# Substitutions in a nanobody directed at acyl carrier protein

The target was acyl carrier protein from the *Bacillus cereus* group.

Target sequence: MKSISNINDTIQKFVVEIEPRNQLPLELNSNFIDDLWFDSLSFIALIVSIETEYDIEINPENLVLDEIKTIEDLSILIFNTLKEKE

Starting nanobody (both chains are numbered sequentially): QVQLQESGGGLVQAGGSLRLSCAASGQTSGLLLMGWFRQAPGKEREFVALIRLRSGRQYYADSVQGRFTISRDNAETTVYLQMNSLKPEDTAVYYCAAARRRLGVFTEDYDYWGQGTQVTVSS

In silico complex, binder last:
Amino acid sequence: MKSISNINDTIQKFVVEIEPRNQLPLELNSNFIDDLWFDSLSFIALIVSIETEYDIEINPENLVLDEIKTIEDLSILIFNTLKEKE
Amino acid sequence: QVQLQESGGGLVQAGGSLRLSCAASGQTSGLLLMGWFRQAPGKEREFVALIRLRSGRQYYADSVQGRFTISRDNAETTVYLQMNSLKPEDTAVYYCAAARRRLGVFTEDYDYWGQGTQVTVSS
């Protein structure tokens, strides 16, 4: 089982790979759109990277940007998704 | 290492359909993603669709969502793009691309590229 701290680190690495204006370390309350320079394509790239890394499929209903705004929001979603697959 | 060959492009009237094919050959056993990009005259190459090769999960650019479908042949490493309800603004050279990396919506994420196939949609 991946820890939420490990998931946080992984998300941060992908964020920087997708949008290099961001530099580690990133705050967990950083907003993808407001703070991290993301648009819809950037967010797709992040989700594709995560799904590939963890070999999972995230329920599209859980990926509403009004509800998944920050690194921490996404980390919790990924953690819960992995826990359900066990 | 990997060679990609597109086919299926052509001239079609607005509202029509085309199906593009992309055959991958060579050392294909490490590819994670395949996708389609397009480049209209005077514009940058832009993402159209991708498919994750293990799971078949599909992603689309907003401009083609609901009109285009990406798919793959389970027996071969061939990827298709079914393009329905075509519009003049879909006119472009369409490129097949493949990647051994996780990221997949930017041109630099893809390691291998086809030569492109022209799609022209007349009004």

None of these binders was made or assayed, and all structures and outcomes are computational predictions.

## R52K/R57S

In CDR2 of the starting nanobody, the first baseline, Arg52 and Arg57 both formed salt bridges with target Glu51. Arg52 also hydrogen-bonded to the target backbone at Glu51 and Ile56, and Arg57 did so at Ile58. The modelled interface deteriorated, and the mutant could not be placed reliably. Lysine offers fewer hydrogen-bond donors than arginine, and serine lacks both charge and reach, so this polar network was probably disrupted.

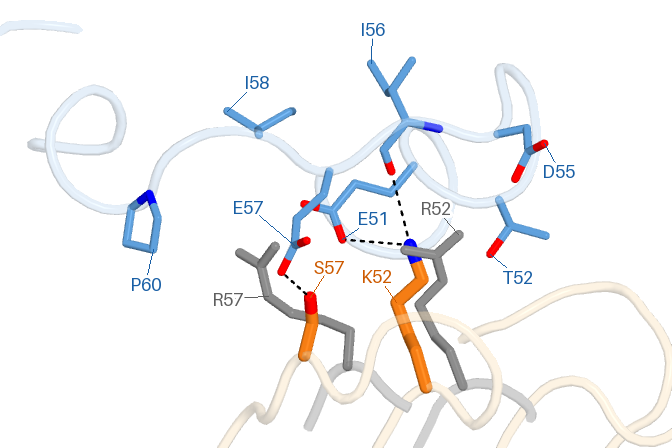
R52K/R57S near target Glu51, Ile56 and Ile58, with old side chains in gray, new ones in orange and target residues in blue. The close-ups each come from a single predicted structure, whose polar contacts are dashed; the text follows the consensus of the predictions, so the two can differ.

## R52K/R102V

Here the same lysine accompanied a substitution of CDR3 Arg102, which lay against target Phe14, Ser49 and Thr52 and paired with Glu53. The combination was predicted to weaken binding and gave no dependable arrangement. Valine cannot form a salt bridge, although the recurrence of R52K also cast suspicion on the lysine.

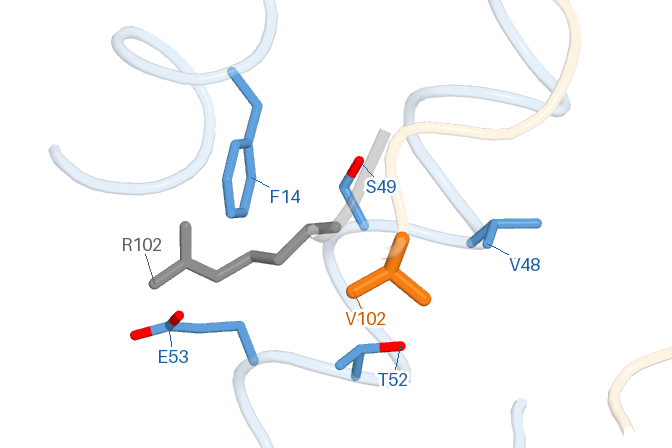
R102V beside target Phe14, Ser49, Thr52 and Glu53.

## R54L/L103I

CDR2 Arg54 formed a salt bridge with target Asp55, while CDR3 Leu103 rested on target Ile18. Their replacement caused the modelled interface to deteriorate, leaving the binding geometry uncertain. Leucine offers an aspartate no charged partner, and isoleucine, branching closer to the backbone, may have fitted the CDR3 site poorly.

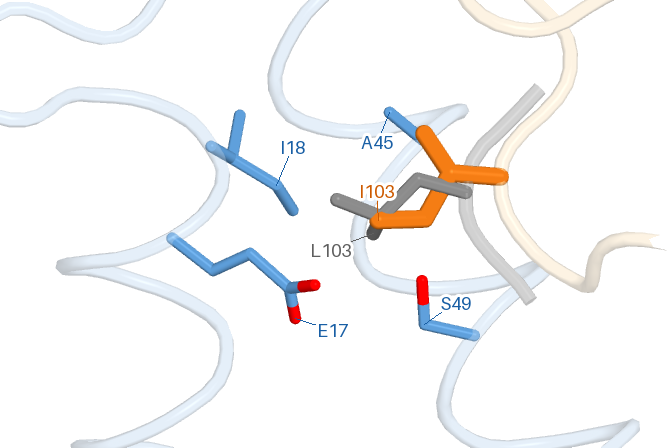
L103I among target Glu17, Ile18, Ala45 and Ser49.

## L50K/S55G

Within CDR2, Leu50 contacted target Val48 and Ser55 only grazed target Glu57. Weaker binding was predicted, with no trustworthy placement, so the starting design remained the baseline. A charged lysine against hydrophobic Val48 was the more plausible liability, since burying it would cost hydration.

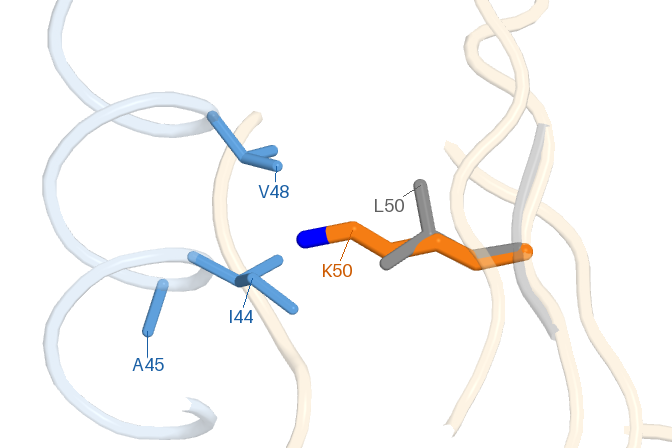
L50K near target Ile44, Ala45 and Val48, with the mutant laid onto the baseline's pose.

## S55G/L103A

This mutant shortened both Ser55, at the edge of target Glu57, and Leu103, on target Ile18. The modelled interface improved, and both substitutions entered the baseline.

Gly55 still brushed Glu57. Ala103 made light contact with target Ala45, Val48 and Ser49, while binder Arg102 lost its packing against Thr52. These contacts did not explain the gain, but a small residue may have let CDR3 settle against the target helix, or glycine may have eased the CDR2 turn.

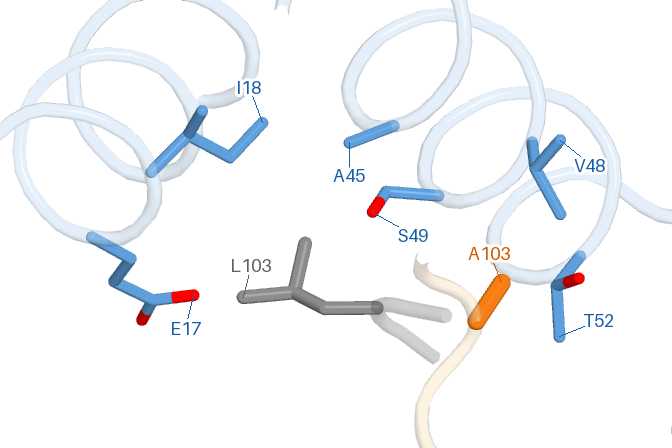
L103A with target Ile18, Ala45, Val48, Ser49 and Thr52.

## L53W/R57K

Leu53 in CDR2 had no persistent target contact, whereas Arg57 engaged target Glu51, the Ile58 backbone and Pro60. This pair was predicted to strengthen binding greatly and was carried into the new baseline.

Lys57 preserved the salt bridge and backbone hydrogen bond and lay against target Glu51 and Glu57. Binder Arg52 gained packing on Val48, and Ala103 on Thr52, while binder Leu33 left Val48 and Arg102 lost a salt bridge to Glu17. Trp53 made no lasting contact, so any contribution was presumably indirect, through loop shape. The nanobody appeared to have reseated, though neither substitution could be credited alone.

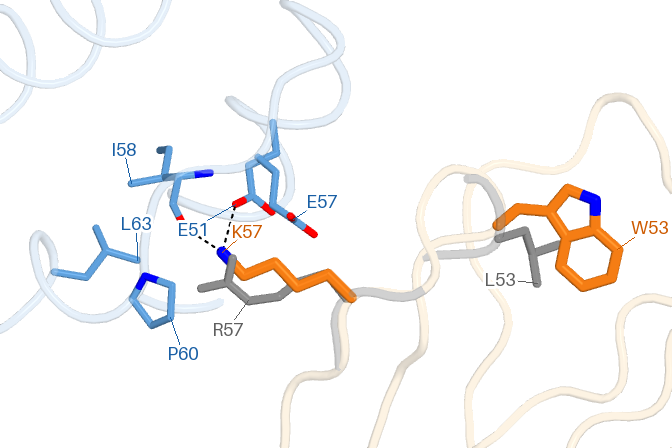
R57K and L53W with target Glu51, Glu57, Ile58 and Pro60.

## L32F/V105P

CDR1 Leu32 touched target Thr52, and CDR3 Val105 sat on the hydrophobic patch of target Leu41, Ile44 and Ala45. The modelled interface deteriorated sharply.

Both new residues kept those partners, and binder Arg102 gained contacts with Phe14, Glu17 and Ser49. However, binder Arg52 and Ala103 lost their packing on Val48, and Arg52 its hydrogen bond to the Glu51 backbone. Phenylalanine's bulk or proline's rigidity may have displaced the nanobody from the centre of the site.

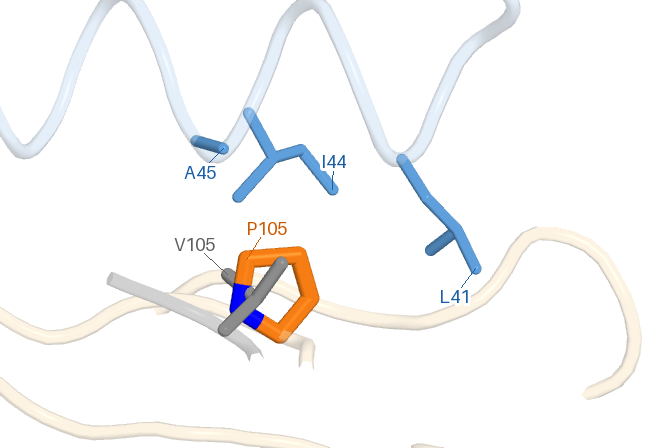
V105P against target Leu41, Ile44 and Ala45.

## L32F/Y59I

The substitution of Leu32, next to target Thr52, was now paired with one at CDR2 Tyr59, which covered target Ile44, Ile47 and Val48 and hydrogen-bonded to Glu51. Predicted binding weakened severely, and no reliable complex emerged. Isoleucine is hydrophobic but lacks tyrosine's reach and hydroxyl; Phe32 may also have contributed.

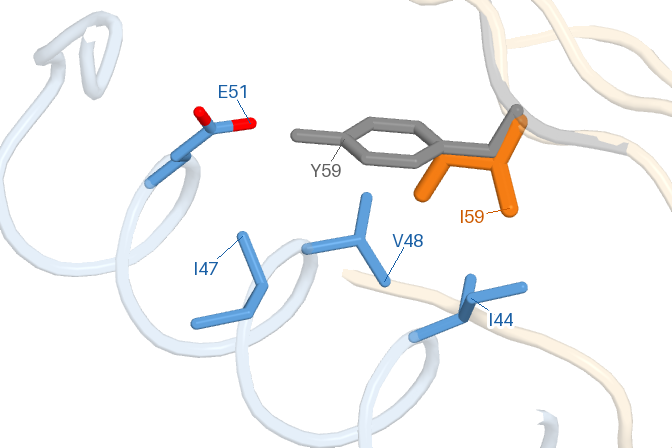
Y59I near target Ile44, Ile47, Val48 and Glu51, with the mutant superimposed on the baseline's pose.

## L50I/A103L

In the baseline, binder Leu50 made only marginal contact with target Val48, while Ala103 fitted against Val48 and Thr52. A marked deterioration of the modelled interface followed, and the nanobody's position became uncertain. The restored leucine may have been too large for the space alanine occupied, although the altered branching at position 50 could also have mattered.

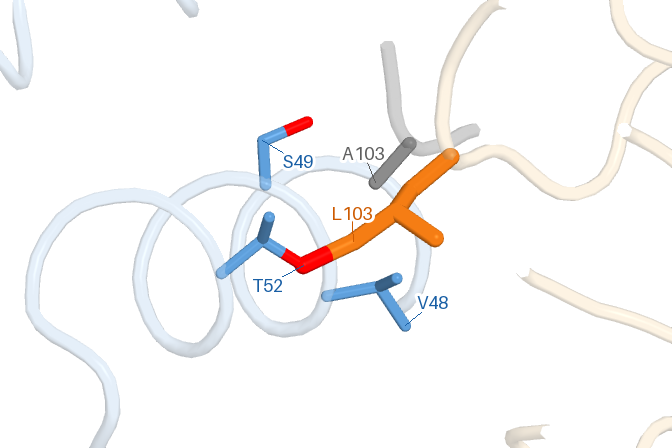
A103L beside target Val48, Ser49 and Thr52.

## R54A/V105A

Alanine replaced both Arg54, the partner of target Asp55, and Val105, which spanned target Leu41, Ile44 and Ala45. The mutant was predicted to bind more weakly. Ala54 no longer held the target, and Ala105 retained Leu41 and Ala45 but not Ile44. The lost charge pair and thinner hydrophobic cover were both plausible causes.

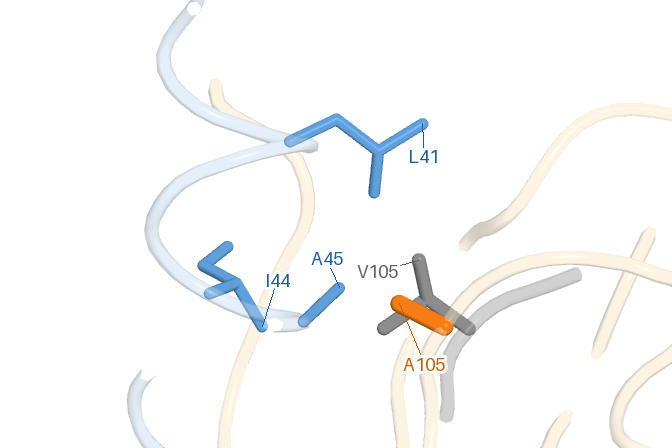
V105A with target Leu41, Ile44 and Ala45.

## R52Y/Y59H

Binder Arg52 and Tyr59 converged on target Val48 and Glu51, with Arg52 also reaching the Ile56 backbone and Tyr59 reaching Ile44 and Ile47. With both replaced, the modelled interface deteriorated.

Each new residue hydrogen-bonded to Glu51, but Tyr52 lacked the salt bridge and backbone bonds, and His59 missed Ile47. Binder Leu32 also lost Thr52, and Ala103 lost Val48. Hydrogen bonding to Glu51 was apparently insufficient without the accompanying charge and packing.

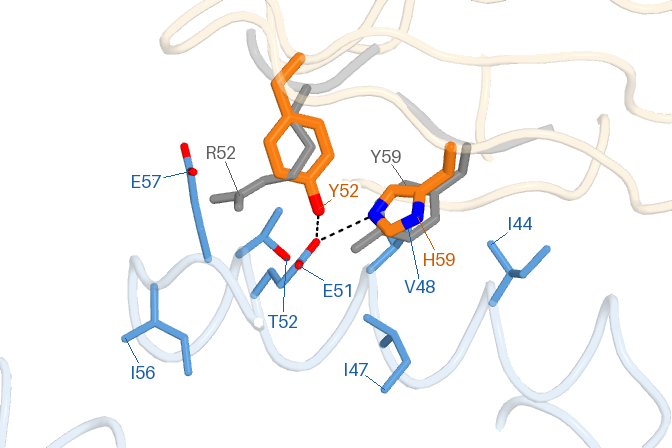
R52Y/Y59H around target Ile44, Ile47, Val48, Glu51 and Ile56.

## R52N/K57R

These substitutions altered both binder residues that paired with target Glu51 and bonded to the nearby backbone. They were predicted to weaken binding substantially.

Asn52 only skimmed Glu51 and Thr52. Arg57 bonded to the Ile58 backbone and touched Pro60 but formed no salt bridge. Binder Arg54 also lost Asp55, although Leu33 regained Val48. Since Arg57 had paired with Glu51 in the starting design, the short, neutral asparagine seemed the likelier cause.

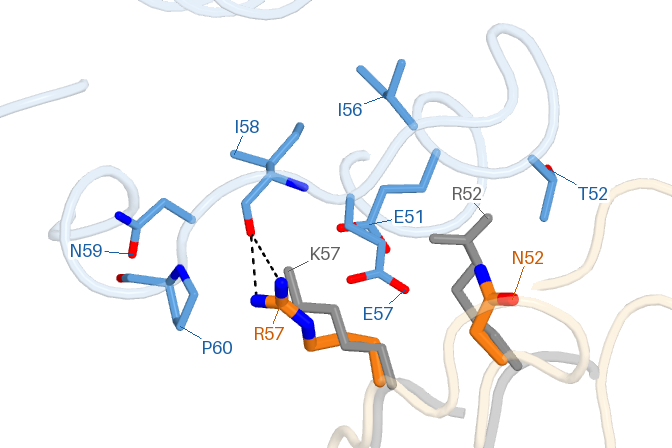
R52N/K57R near target Glu51, Thr52, Ile58 and Pro60.

## L32R/F106H

Binder Leu32 contacted target Thr52, and CDR3 Phe106 rested on target Ile18. The modelled interface deteriorated considerably. Arg32 kept Thr52, but His106 scarcely reached Ile18; binder Arg52 lost Val48 while Arg102 paired with Glu17. The smaller, more polar histidine probably covered Ile18 less well, and the added bulk at position 32 may have shifted the loops.

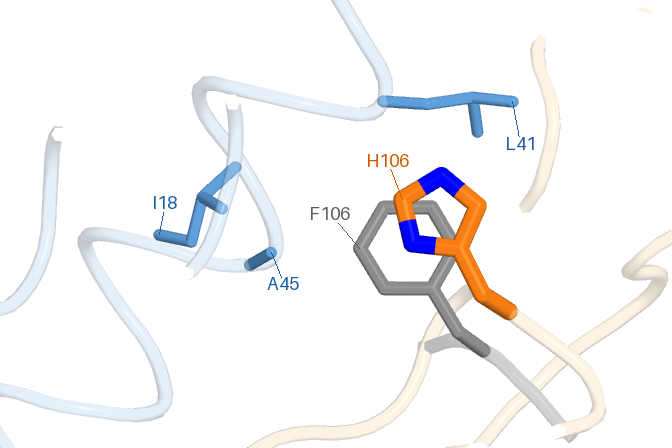
F106H beside target Ile18, Leu41 and Ala45.

## Y59W/F106V

This mutant enlarged Tyr59, which lay over target Ile44, Ile47 and Val48 and bonded to Glu51, and shrank Phe106, on target Ile18. Much weaker binding was predicted, without a credible docking geometry. Tryptophan may have crowded the helix while lacking the hydroxyl for Glu51, and valine was probably too short for Ile18.

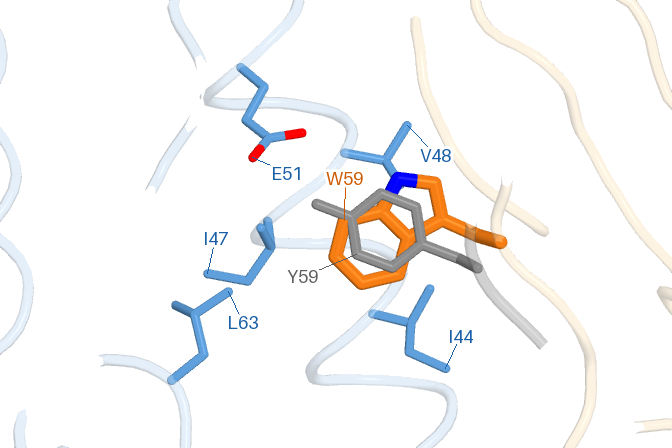
Y59W with target Ile44, Ile47, Val48 and Glu51.

## R54Y/G55D

Neighbouring CDR2 residues were changed: Arg54, paired with target Asp55, and Gly55, at the fringe of target Glu57. The modelled interface deteriorated steeply, and its arrangement could not be established. Removing a positive charge and adding a negative one beside this acidic loop probably introduced repulsion, and the turn also lost glycine's flexibility.

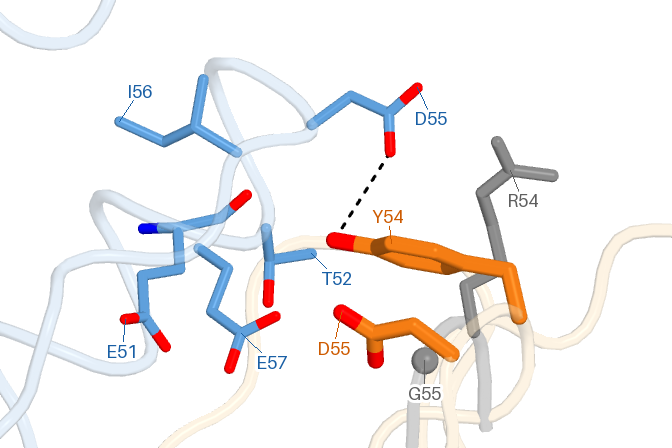
R54Y/G55D facing target Glu51, Asp55 and Glu57.

## R54E/F106V

The charge of Arg54 was reversed opposite target Asp55, and Phe106 was again shortened opposite target Ile18. Predicted binding fell markedly. Neither new residue maintained a target contact, and binder Arg52 lost Val48. Charge repulsion at one end of the interface and insufficient reach at the other offered a likely explanation.

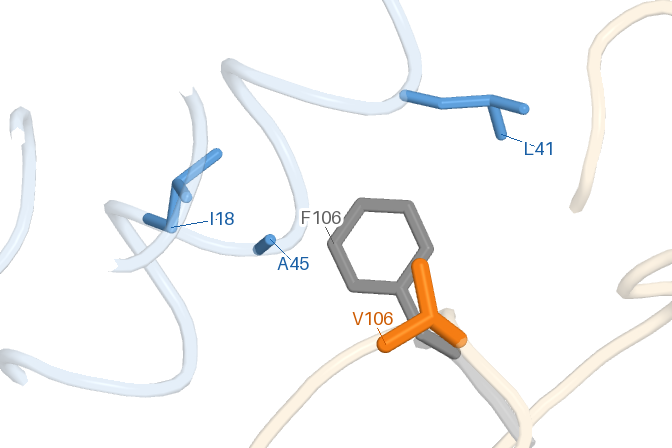
F106V near target Ile18, Leu41 and Ala45.

## R54S/A103L

Serine replaced Arg54, the partner of target Asp55, and leucine replaced Ala103, which abutted target Val48 and Thr52. The pair was predicted to weaken binding greatly and yielded no dependable placement. As in earlier mutants, a missing charge at position 54 and crowding at 103 were both plausible, but could not be separated.

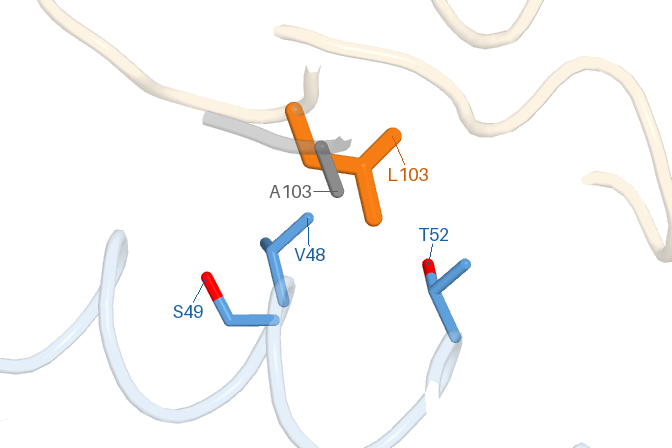
A103L against target Val48, Ser49 and Thr52.

## The resulting design and the target's preferences

The best design was L53W/S55G/R57K/L103A, whose modelled interface was confidently placed and far better than that of the starting nanobody.

Final sequence: QVQLQESGGGLVQAGGSLRLSCAASGQTSGLLLMGWFRQAPGKEREFVALIRWRGGKQYYADSVQGRFTISRDNAETTVYLQMNSLKPEDTAVYYCAAARRRAGVFTEDYDYWGQGTQVTVSS

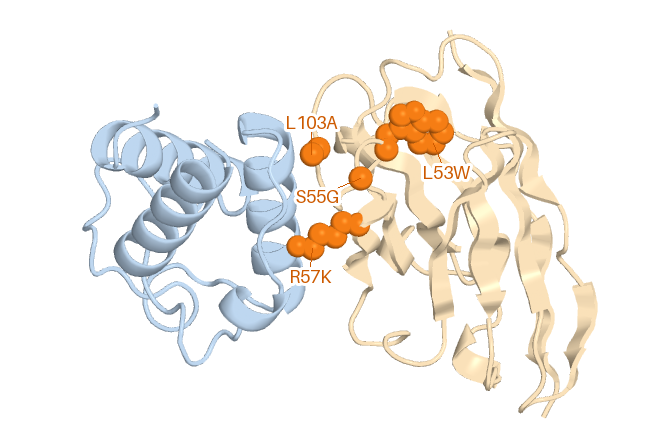
The final complex, with the target in pale blue, the binder in pale orange and side chains differing from the start as orange spheres.

The predictions favored long, positively charged CDR2 side chains against the target's acidic edge: Arg52 and Lys57 at Glu51 and the adjacent backbone, and Arg54 at Asp55. On the target's helical surface they favored binder Tyr59, combining packing on Ile44, Ile47 and Val48 with a hydrogen bond to Glu51, and a small Ala103 against Val48 and Thr52. Hydrophobic binder residues completed the cover, with Val105 on Leu41, Ile44 and Ala45, Phe106 on Ile18, and Leu32 on Thr52. From the framework, Phe47 touched target Leu41 and Asp62 hydrogen-bonded to target Ser40. Trp53 and Gly55 may have helped shape CDR2.

Because every mutant carried paired substitutions, individual assignments remained inferences. With that limit, the predictions disfavored replacing Arg52, Arg54 or Tyr59, placing acidic residues near target Asp55 and Glu57, putting a charge at binder position 50, enlarging positions 32 or 103, and shrinking the side chains at 105 or 106.